Designing a minibinder against a bacterial PAS domain

How does a small protein grip a surface that is oily in places, polar in others, and made partly of loops? This site, on a PAS domain-containing protein from an Alphaproteobacteria bacterium, mixes aromatic rings and leucines with charged side chains and exposed backbone. A binder must cover the greasy parts without leaving polar groups stranded. Nothing here is measured: every structure and every effect on binding is a prediction.

Target sequence: MQTGILETPAILKERRLTNRVQKSWSDCADGGLPSWDDIQELDLGADWRSCFAVDLSLSDKFPYFIFLGENLSRLALTYLSDRAHRELTPVDLAVAKMDEAALSRAPVFHGNMLRLPGKRNILFRSVVLPLSENGEDVTHIFGAASGKGA

Starting binder, 65 residues: MKIRFINFDGSEEEKEILREKIRDLIKEIGDDNIDDADVQVFRVSKNEYLVIIFYKGEQYYFHIQ

Here is the predicted structure of the unmutated complex.
Amino acid sequence: MQTGILETPAILKERRLTNRVQKSWSDCADGGLPSWDDIQELDLGADWRSCFAVDLSLSDKFPYFIFLGENLSRLALTYLSDRAHRELTPVDLAVAKMDEAALSRAPVFHGNMLRLPGKRNILFRSVVLPLSENGEDVTHIFGAASGKGA
Amino acid sequence: MKIRFINFDGSEEEKEILREKIRDLIKEIGDDNIDDADVQVFRVSKNEYLVIIFYKGEQYYFHIQ
């Protein structure tokens, strides 16, 4: 007899975070794209520590964060080797689909495997969500990401 | 070089110390042309920082502690 309760693996917990954040973004959107101000009013509790926001209007080919949750910055530090100057980090992977989200004006979910030298792989998942400050252009990206050692 | 401190509640003295360290990091990366660098600084915990440097088409991450 099945007990009727199934444990979710760590991978499903990560997708659940991204689904929670996407839902909150969608509720805030009300048929259009929310602004960063709209997003900042959300009550995401502890999930904020796994969120990020990027200002696309800064004319540069790299993400300019206006917010980066401490879970993500700490995870990036964990992935830094001695002088890991050009390696992809969890922060890079979290925002990897920004251009796709901006172009499609829709949520984009993304997953990847992160490898630490001599350590377990981490399955990392993210969602990127377009924002608009003027109701017309995608001016910002909001999102969330997390990963755990498998 | 532009250095942005993101959600950073530290003192101006703390920021100045970090600016000096960041200039040294950029020199370590390359050819001392810091005018092309864009930098973001995040405070992770007391005296622990993530630094992201965008320089000559590349992204560099540093742990300052």

Each mutant is made from, and compared with, the incumbent, the best design so far. Every swap is in the binder.

Binder Phe54, in the third strand, lies against the target loop at Phe62, Pro63 and Tyr64. Would F54P be expected to outcompete the starting design?

Result: Yes, plausibly it would, and it is carried forward. Proline touches only target Phe62, while binder Glu58 gains contact with target Arg86. Since the smaller residue wins, its constrained backbone may matter more than the area it covers.

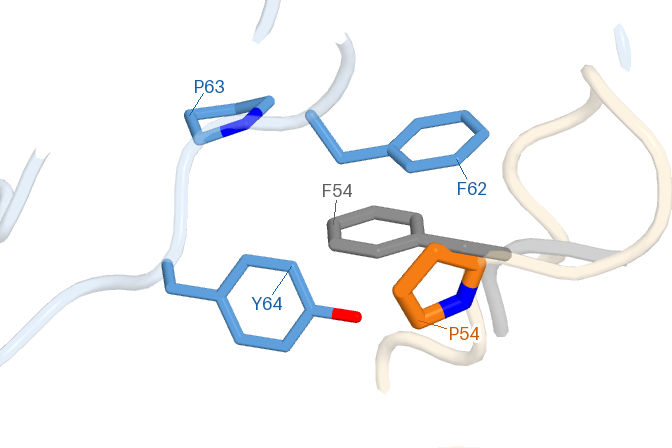
F54P beside target Phe62, Pro63 and Tyr64, with the old side chain gray, the new one orange and target residues blue. Here and below, any dashes link polar atoms that lie close in one sampled model; the description keeps to bonds found in a majority of the models.

Binder Pro54 and Gln59 both touch target Phe62. Where does P54R+Q59S land relative to the incumbent?

Result: Far below it, as modelled. Arginine reaches target Phe62 and Tyr64, but serine only grazes the surface, and binder Gln40 loses its hydrogen bond to the backbone of target Pro63. Either swap could be responsible.

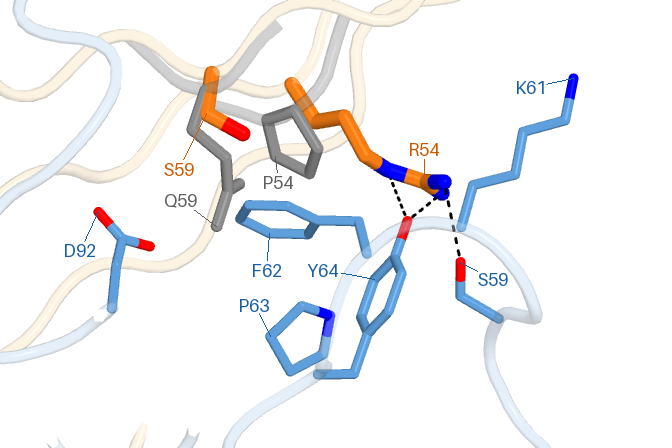
P54R+Q59S, with target residues including Phe62, Pro63, Tyr64 and Asp92.

Binder Tyr61, in the fourth strand, rests against target Leu80 and Thr89 and hydrogen-bonds to Asp92. Should Y61H bind better or worse?

Result: Worse; predicted binding drops. Histidine keeps target Leu80 and Thr89 and bonds to the backbone of Arg86, but loses Asp92. The shorter ring probably cannot span the distance that tyrosine bridges with its hydroxyl.

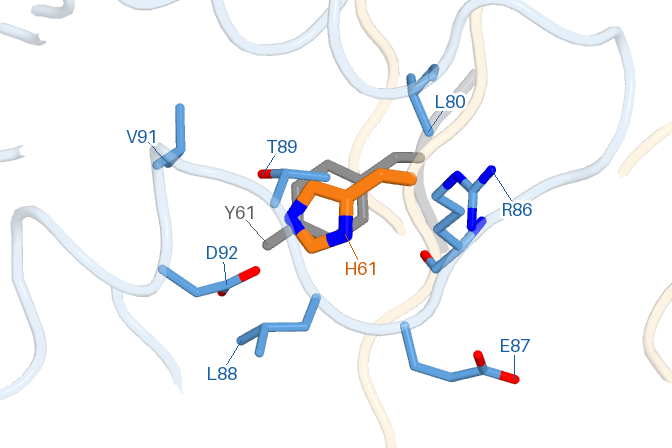
Y61H, with target residues including Leu80, Arg86, Thr89 and Asp92.

Binder Asn47 sits in a loop and makes no lasting contact with the target. Gain, loss or no change from N47G?

Result: A predicted gain, and the swap stays. Glycine makes no contact either, though binder Leu50 now meets target Ala76. Glycine tolerates unusual backbone angles and may ease the turn between the second and third strands.

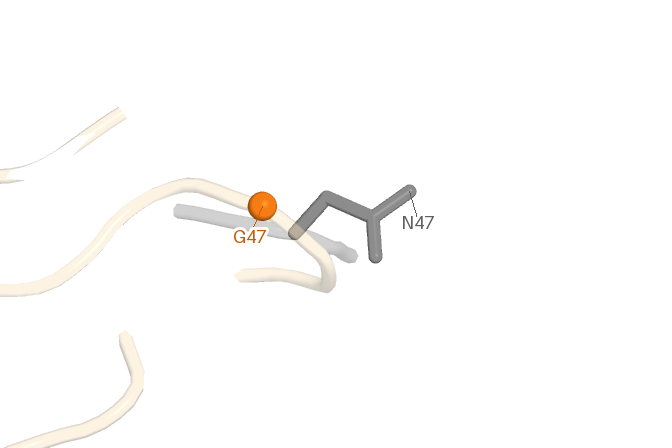
N47G, with no target residue near enough to draw.

Binder Ile6, in the first strand, lies against target Phe65, Ile66 and Phe67, and binder Glu58 forms a salt bridge with target Arg86. What would you anticipate from I6E+E58Y?

Result: A steep predicted decline. Glu6 touches only target Tyr64, and Tyr58 meets Arg86 without a charge to pair with it. Binder Asn7 and Gln40 also lose hydrogen bonds to the target backbone. A carboxylate likely suits the oily patch poorly, but the broken salt bridge may share the blame.

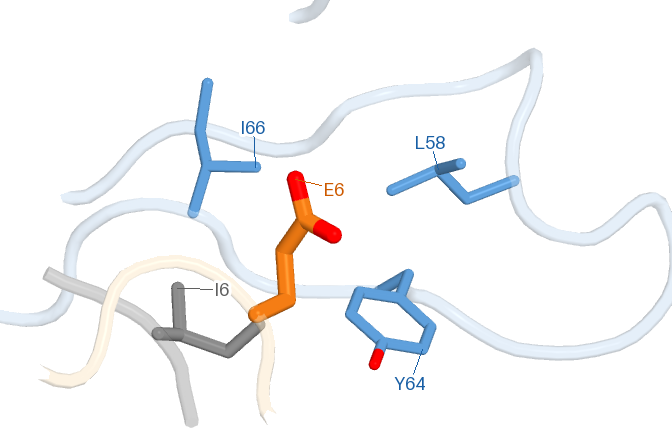
I6E near target Leu58, Tyr64 and Ile66, with the old binder laid onto the new pose.

Binder Gln40, in the second strand, touches target Tyr64 and hydrogen-bonds to the backbone of Pro63 and Phe65. Binder Tyr60 only brushes target Ala84 and His85. Would Q40L+Y60R outcompete the incumbent?

Result: No, plausibly it would lose. Leucine still meets target Tyr64, but its side chain cannot hydrogen-bond, and arginine hardly reaches His85. The missing amide is the likelier cause, though the swaps are not separated here.

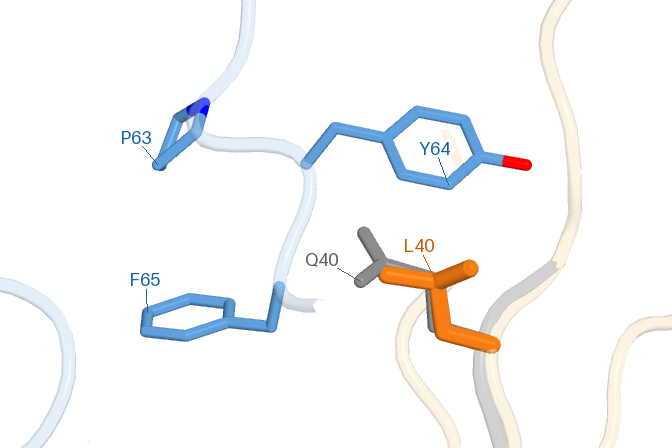
Q40L beside target Pro63, Tyr64 and Phe65.

Binder Pro54 touches target Phe62 alone. Where does the reversal P54F land, now that Gly47 is in place?

Result: Below the incumbent, by prediction. The ring again covers target Phe62, Pro63 and Tyr64, while binder Gln59 loses Pro63. Wider coverage apparently does not make up for proline's shape.

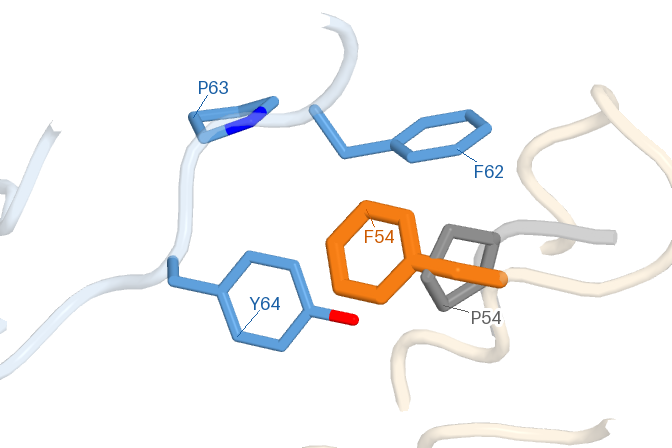
P54F beside target Phe62, Pro63 and Tyr64.

Binder Asn7, in a loop, touches target Phe67 and hydrogen-bonds to the backbone of Leu68, while binder Pro54 meets target Phe62. Is N7Q+P54F a better or worse binder?

Result: Worse; modelled binding falls. Glutamine keeps the hydrogen bond and adds contact with target Leu68, Phe54 meets only target Phe62, and binder Ile6 loses target Phe65 and Phe67. P54F loses by itself, so N7Q cannot be judged.

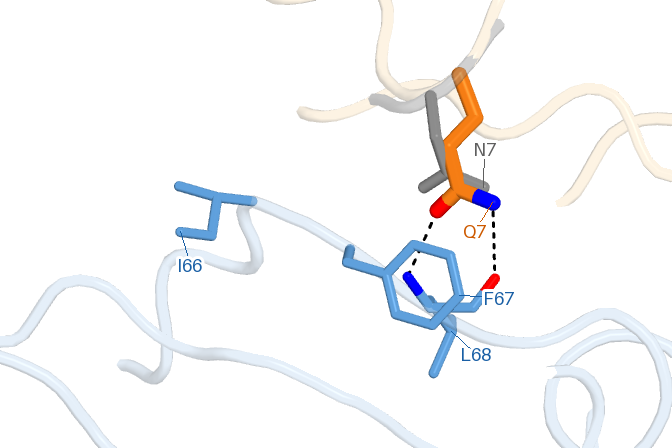
N7Q beside target Ile66, Phe67 and Leu68.

Binder Ile6 sits against target Phe65, Ile66 and Phe67. Gain, loss or no change from I6V?

Result: A computed gain, making this mutant the incumbent. Valine holds the same neighbours, and binder Ala37 comes into contact with target Phe62. Still hydrophobic and well suited to a strand, the shorter side chain may let the binder settle closer.

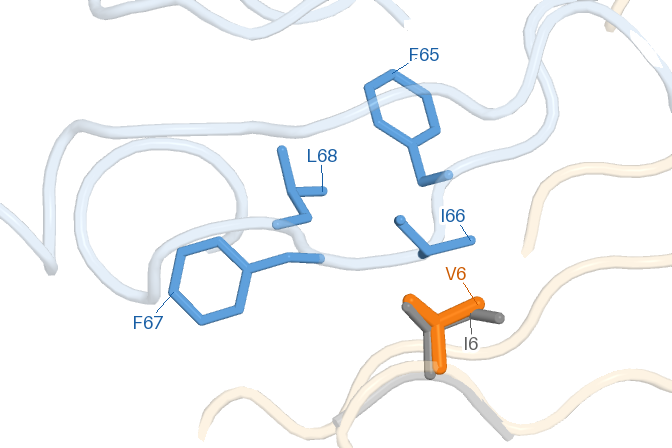
I6V beside target Phe65, Ile66, Phe67 and Leu68.

Binder Ala37, in a loop, and Pro54 both touch target Phe62. What outcome would you anticipate from A37L+P54E?

Result: A decline in predicted binding. Glutamate still touches target Phe62, but leucine finds no stable partner, and binder Asp38 loses its backbone hydrogen bond to target Tyr64. Extra bulk at 37 or the loss of proline could each explain it.

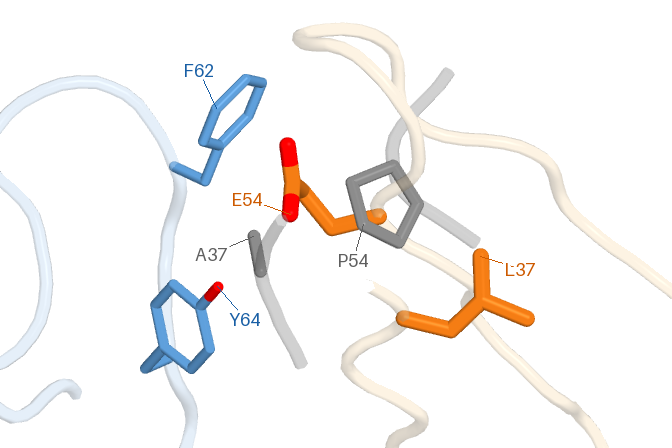
A37L+P54E near target Phe62 and Tyr64.

Binder Pro54 still rests on target Phe62. With Val6 present, would P54F outcompete the incumbent?

Result: No, it is predicted to lose. This time the ring reaches only target Phe62, and binder Ala37, Asp38 and Tyr61 each give up a contact. The preference for proline seems to hold across these backgrounds.

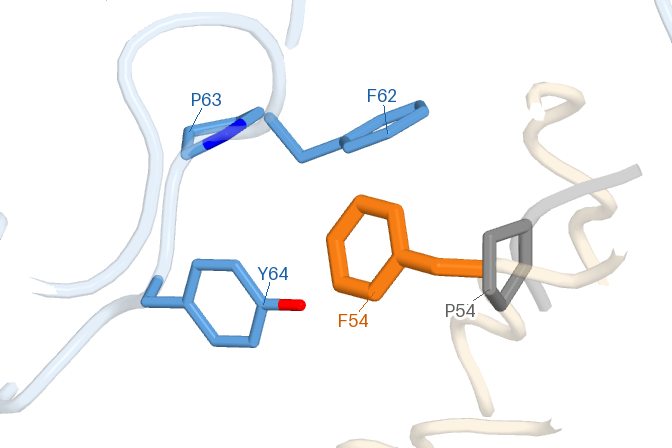
P54F with target Phe62, Pro63 and Tyr64.

Binder Gln59, in the fourth strand, lies against target Phe62 and Pro63. Where does Q59K land?

Result: Below the incumbent in the model. Lysine keeps target Phe62 and forms a salt bridge with Asp92, but leaves Pro63. The ion pair may not repay the cost of taking a charge partly out of water.

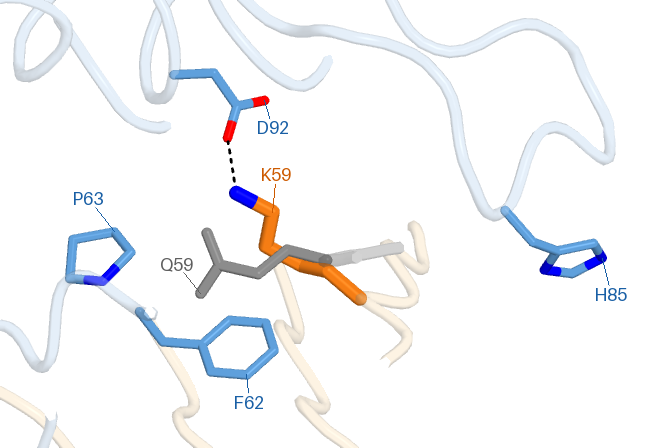
Q59K with target Phe62, Pro63, His85 and Asp92.

Binder Gly10 lies in a loop, with no regular contact with the target. Should G10I bind better or worse?

Result: Much worse; predicted binding drops sharply. Isoleucine is also clear of the target, yet binder Ala37, Asp38 and Leu50 lose contacts. A bulky, branched residue may distort a loop that relies on glycine's freedom.

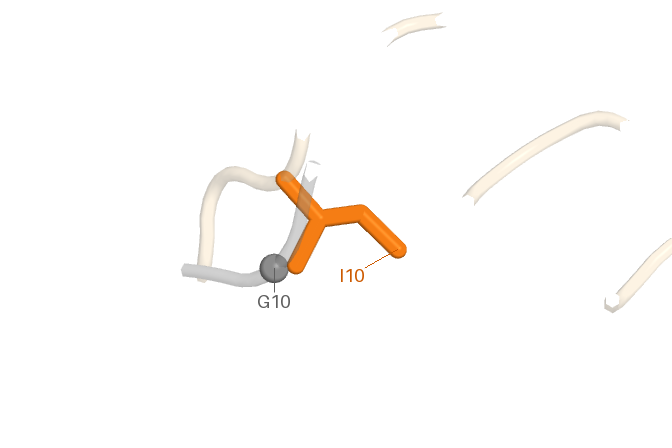
G10I, with no target residue close enough to show.

Binder Gln40 bonds to the backbone of target Pro63 and Phe65 and touches Tyr64. Gain, loss or no change from Q40A?

Result: A large predicted loss. Alanine falls short of the target. Binder Arg4 picks up hydrogen bonds to target Tyr64 and the Phe65 backbone, but seems a poor substitute for the amide.

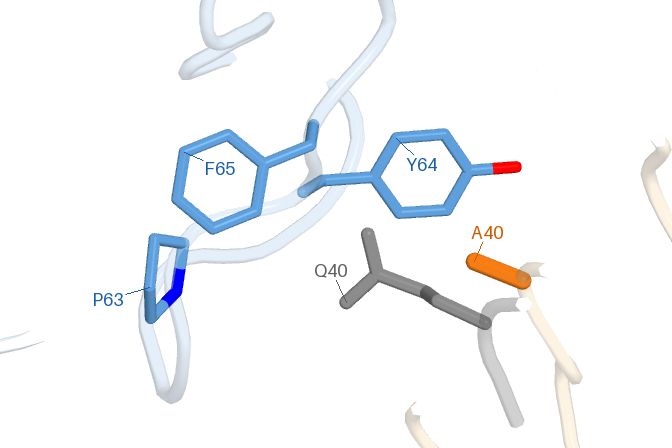
Q40A near target Pro63, Tyr64 and Phe65.

Starting from the same Gln40 and its bonds to the target loop, what would you anticipate from Q40S?

Result: A modelled decline. Serine merely skims target Tyr64, and binder Arg4 again bonds to the backbone of target Phe65. With leucine lacking polarity, serine lacking reach and alanine lacking both, this position appears to need a long polar side chain.

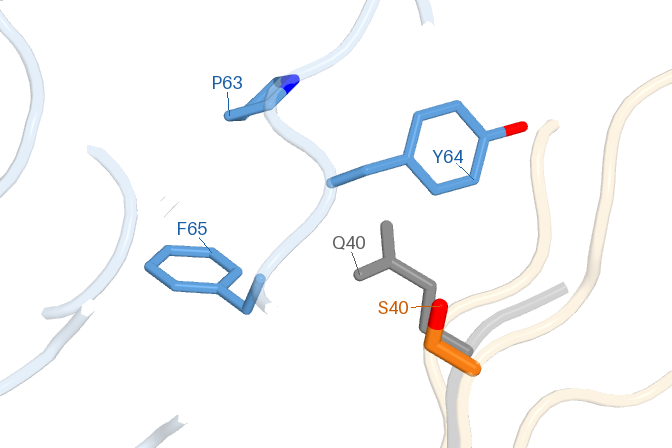
Q40S near target Pro63, Tyr64 and Phe65.

Binder Val44, in the second strand, meets a target helix at Ser73, Arg74 and Leu77. Would V44P outcompete the incumbent?

Result: Plausibly not; they look evenly matched, and valine stays. Proline keeps the same neighbours and adds a backbone hydrogen bond to target Arg74. Either compact, nonpolar residue seems to serve.

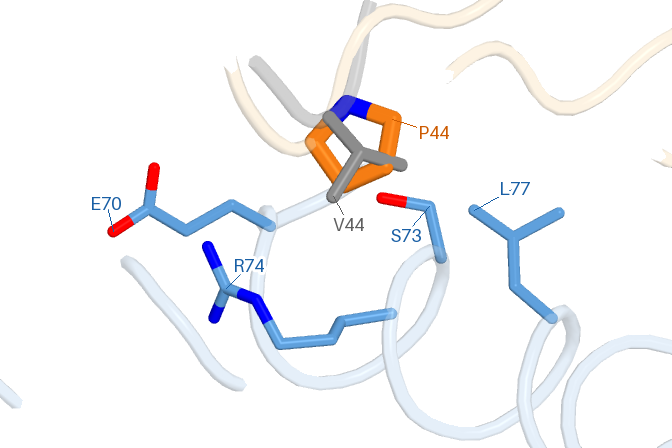
V44P beside target Glu70, Ser73, Arg74 and Leu77.

Binder Ile52, in the third strand, only just reaches target Phe65, and binder His63, in the fourth, touches target Leu77. Where does I52M+H63E land?

Result: Above the incumbent, by prediction, and both swaps are kept. Methionine settles against target Phe65, glutamate retains Leu77, and binder Arg4 gains target Tyr64 and a bond to the Phe65 backbone. Methionine's flexible length may fill a gap, but neither swap can be credited alone.

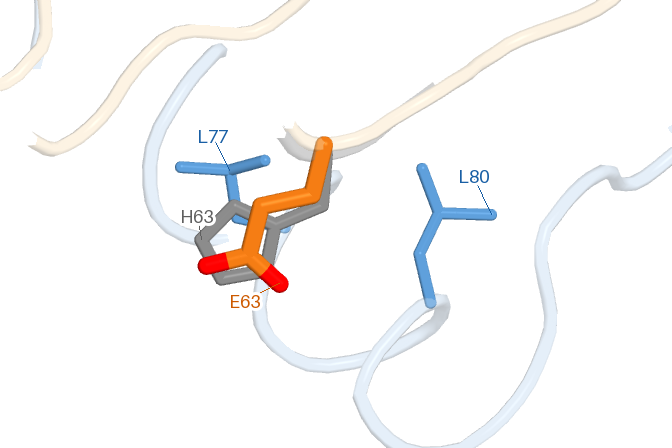
H63E beside target Leu77 and Leu80.

In this incumbent, binder Gln59 touches target Phe62. Should Q59K bind better or worse here?

Result: Worse; computed binding drops. The salt bridge to target Asp92 forms again, but binder Asp35 and Ala37 lose target Phe62, and Arg4 loses its backbone partner. The charge pair seems to come at the expense of the surrounding fit.

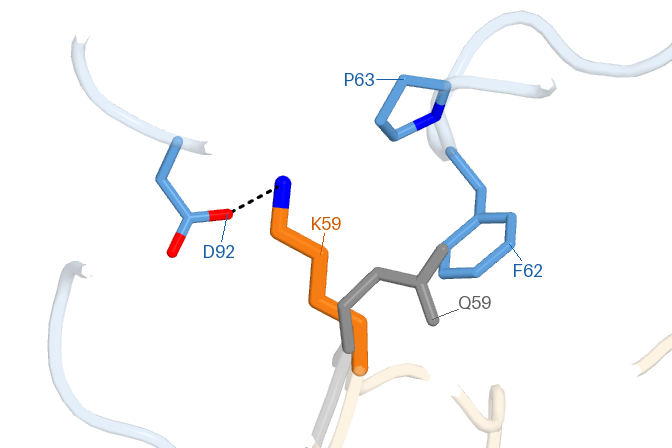
Q59K with target Phe62, Pro63 and Asp92.

The best design overall carries I6V+N47G+I52M+F54P+H63E. It is predicted to bind far better than the start, and its interface is modelled with confidence.

Final binder: MKIRFVNFDGSEEEKEILREKIRDLIKEIGDDNIDDADVQVFRVSKGEYLVMIPYKGEQYYFEIQ

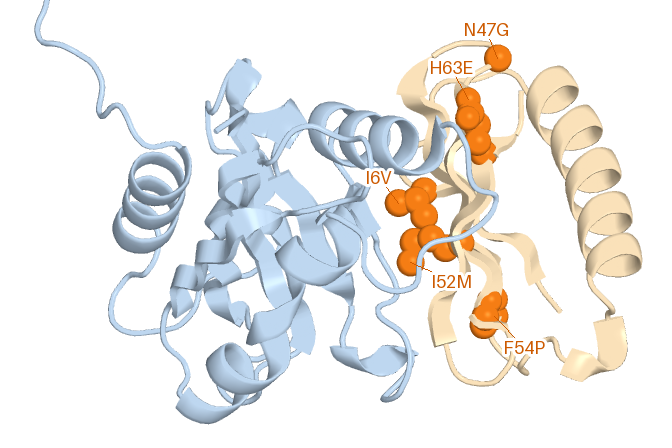
The final complex, with the target pale blue, the binder pale orange and side chains that differ from the start as orange spheres.

The predictions favor a binder that combines hydrophobic cover with well-placed neutral hydrogen bonds. Binder Gln40 supplies a long amide to the backbone of target Pro63 and Phe65, and binder Tyr61 spans from target Leu80 to Asp92. Around target Phe65, a compact hydrophobic residue suits position 6, with binder Phe42 and Met52 alongside. Binder Val44 and Leu50 cover the target helix near Leu77, and proline is tolerated at 44. Beside target Phe62, the models prefer proline at 54 and glutamine at 59. Away from the interface, they favor glycine at binder loop positions 10 and 47.

They argue against shortening Gln40 or Tyr61, putting phenylalanine at 54, adding lysine at 59 for its salt bridge, or putting a bulky residue at 10. Less certainly, they also disfavor a charge at 6.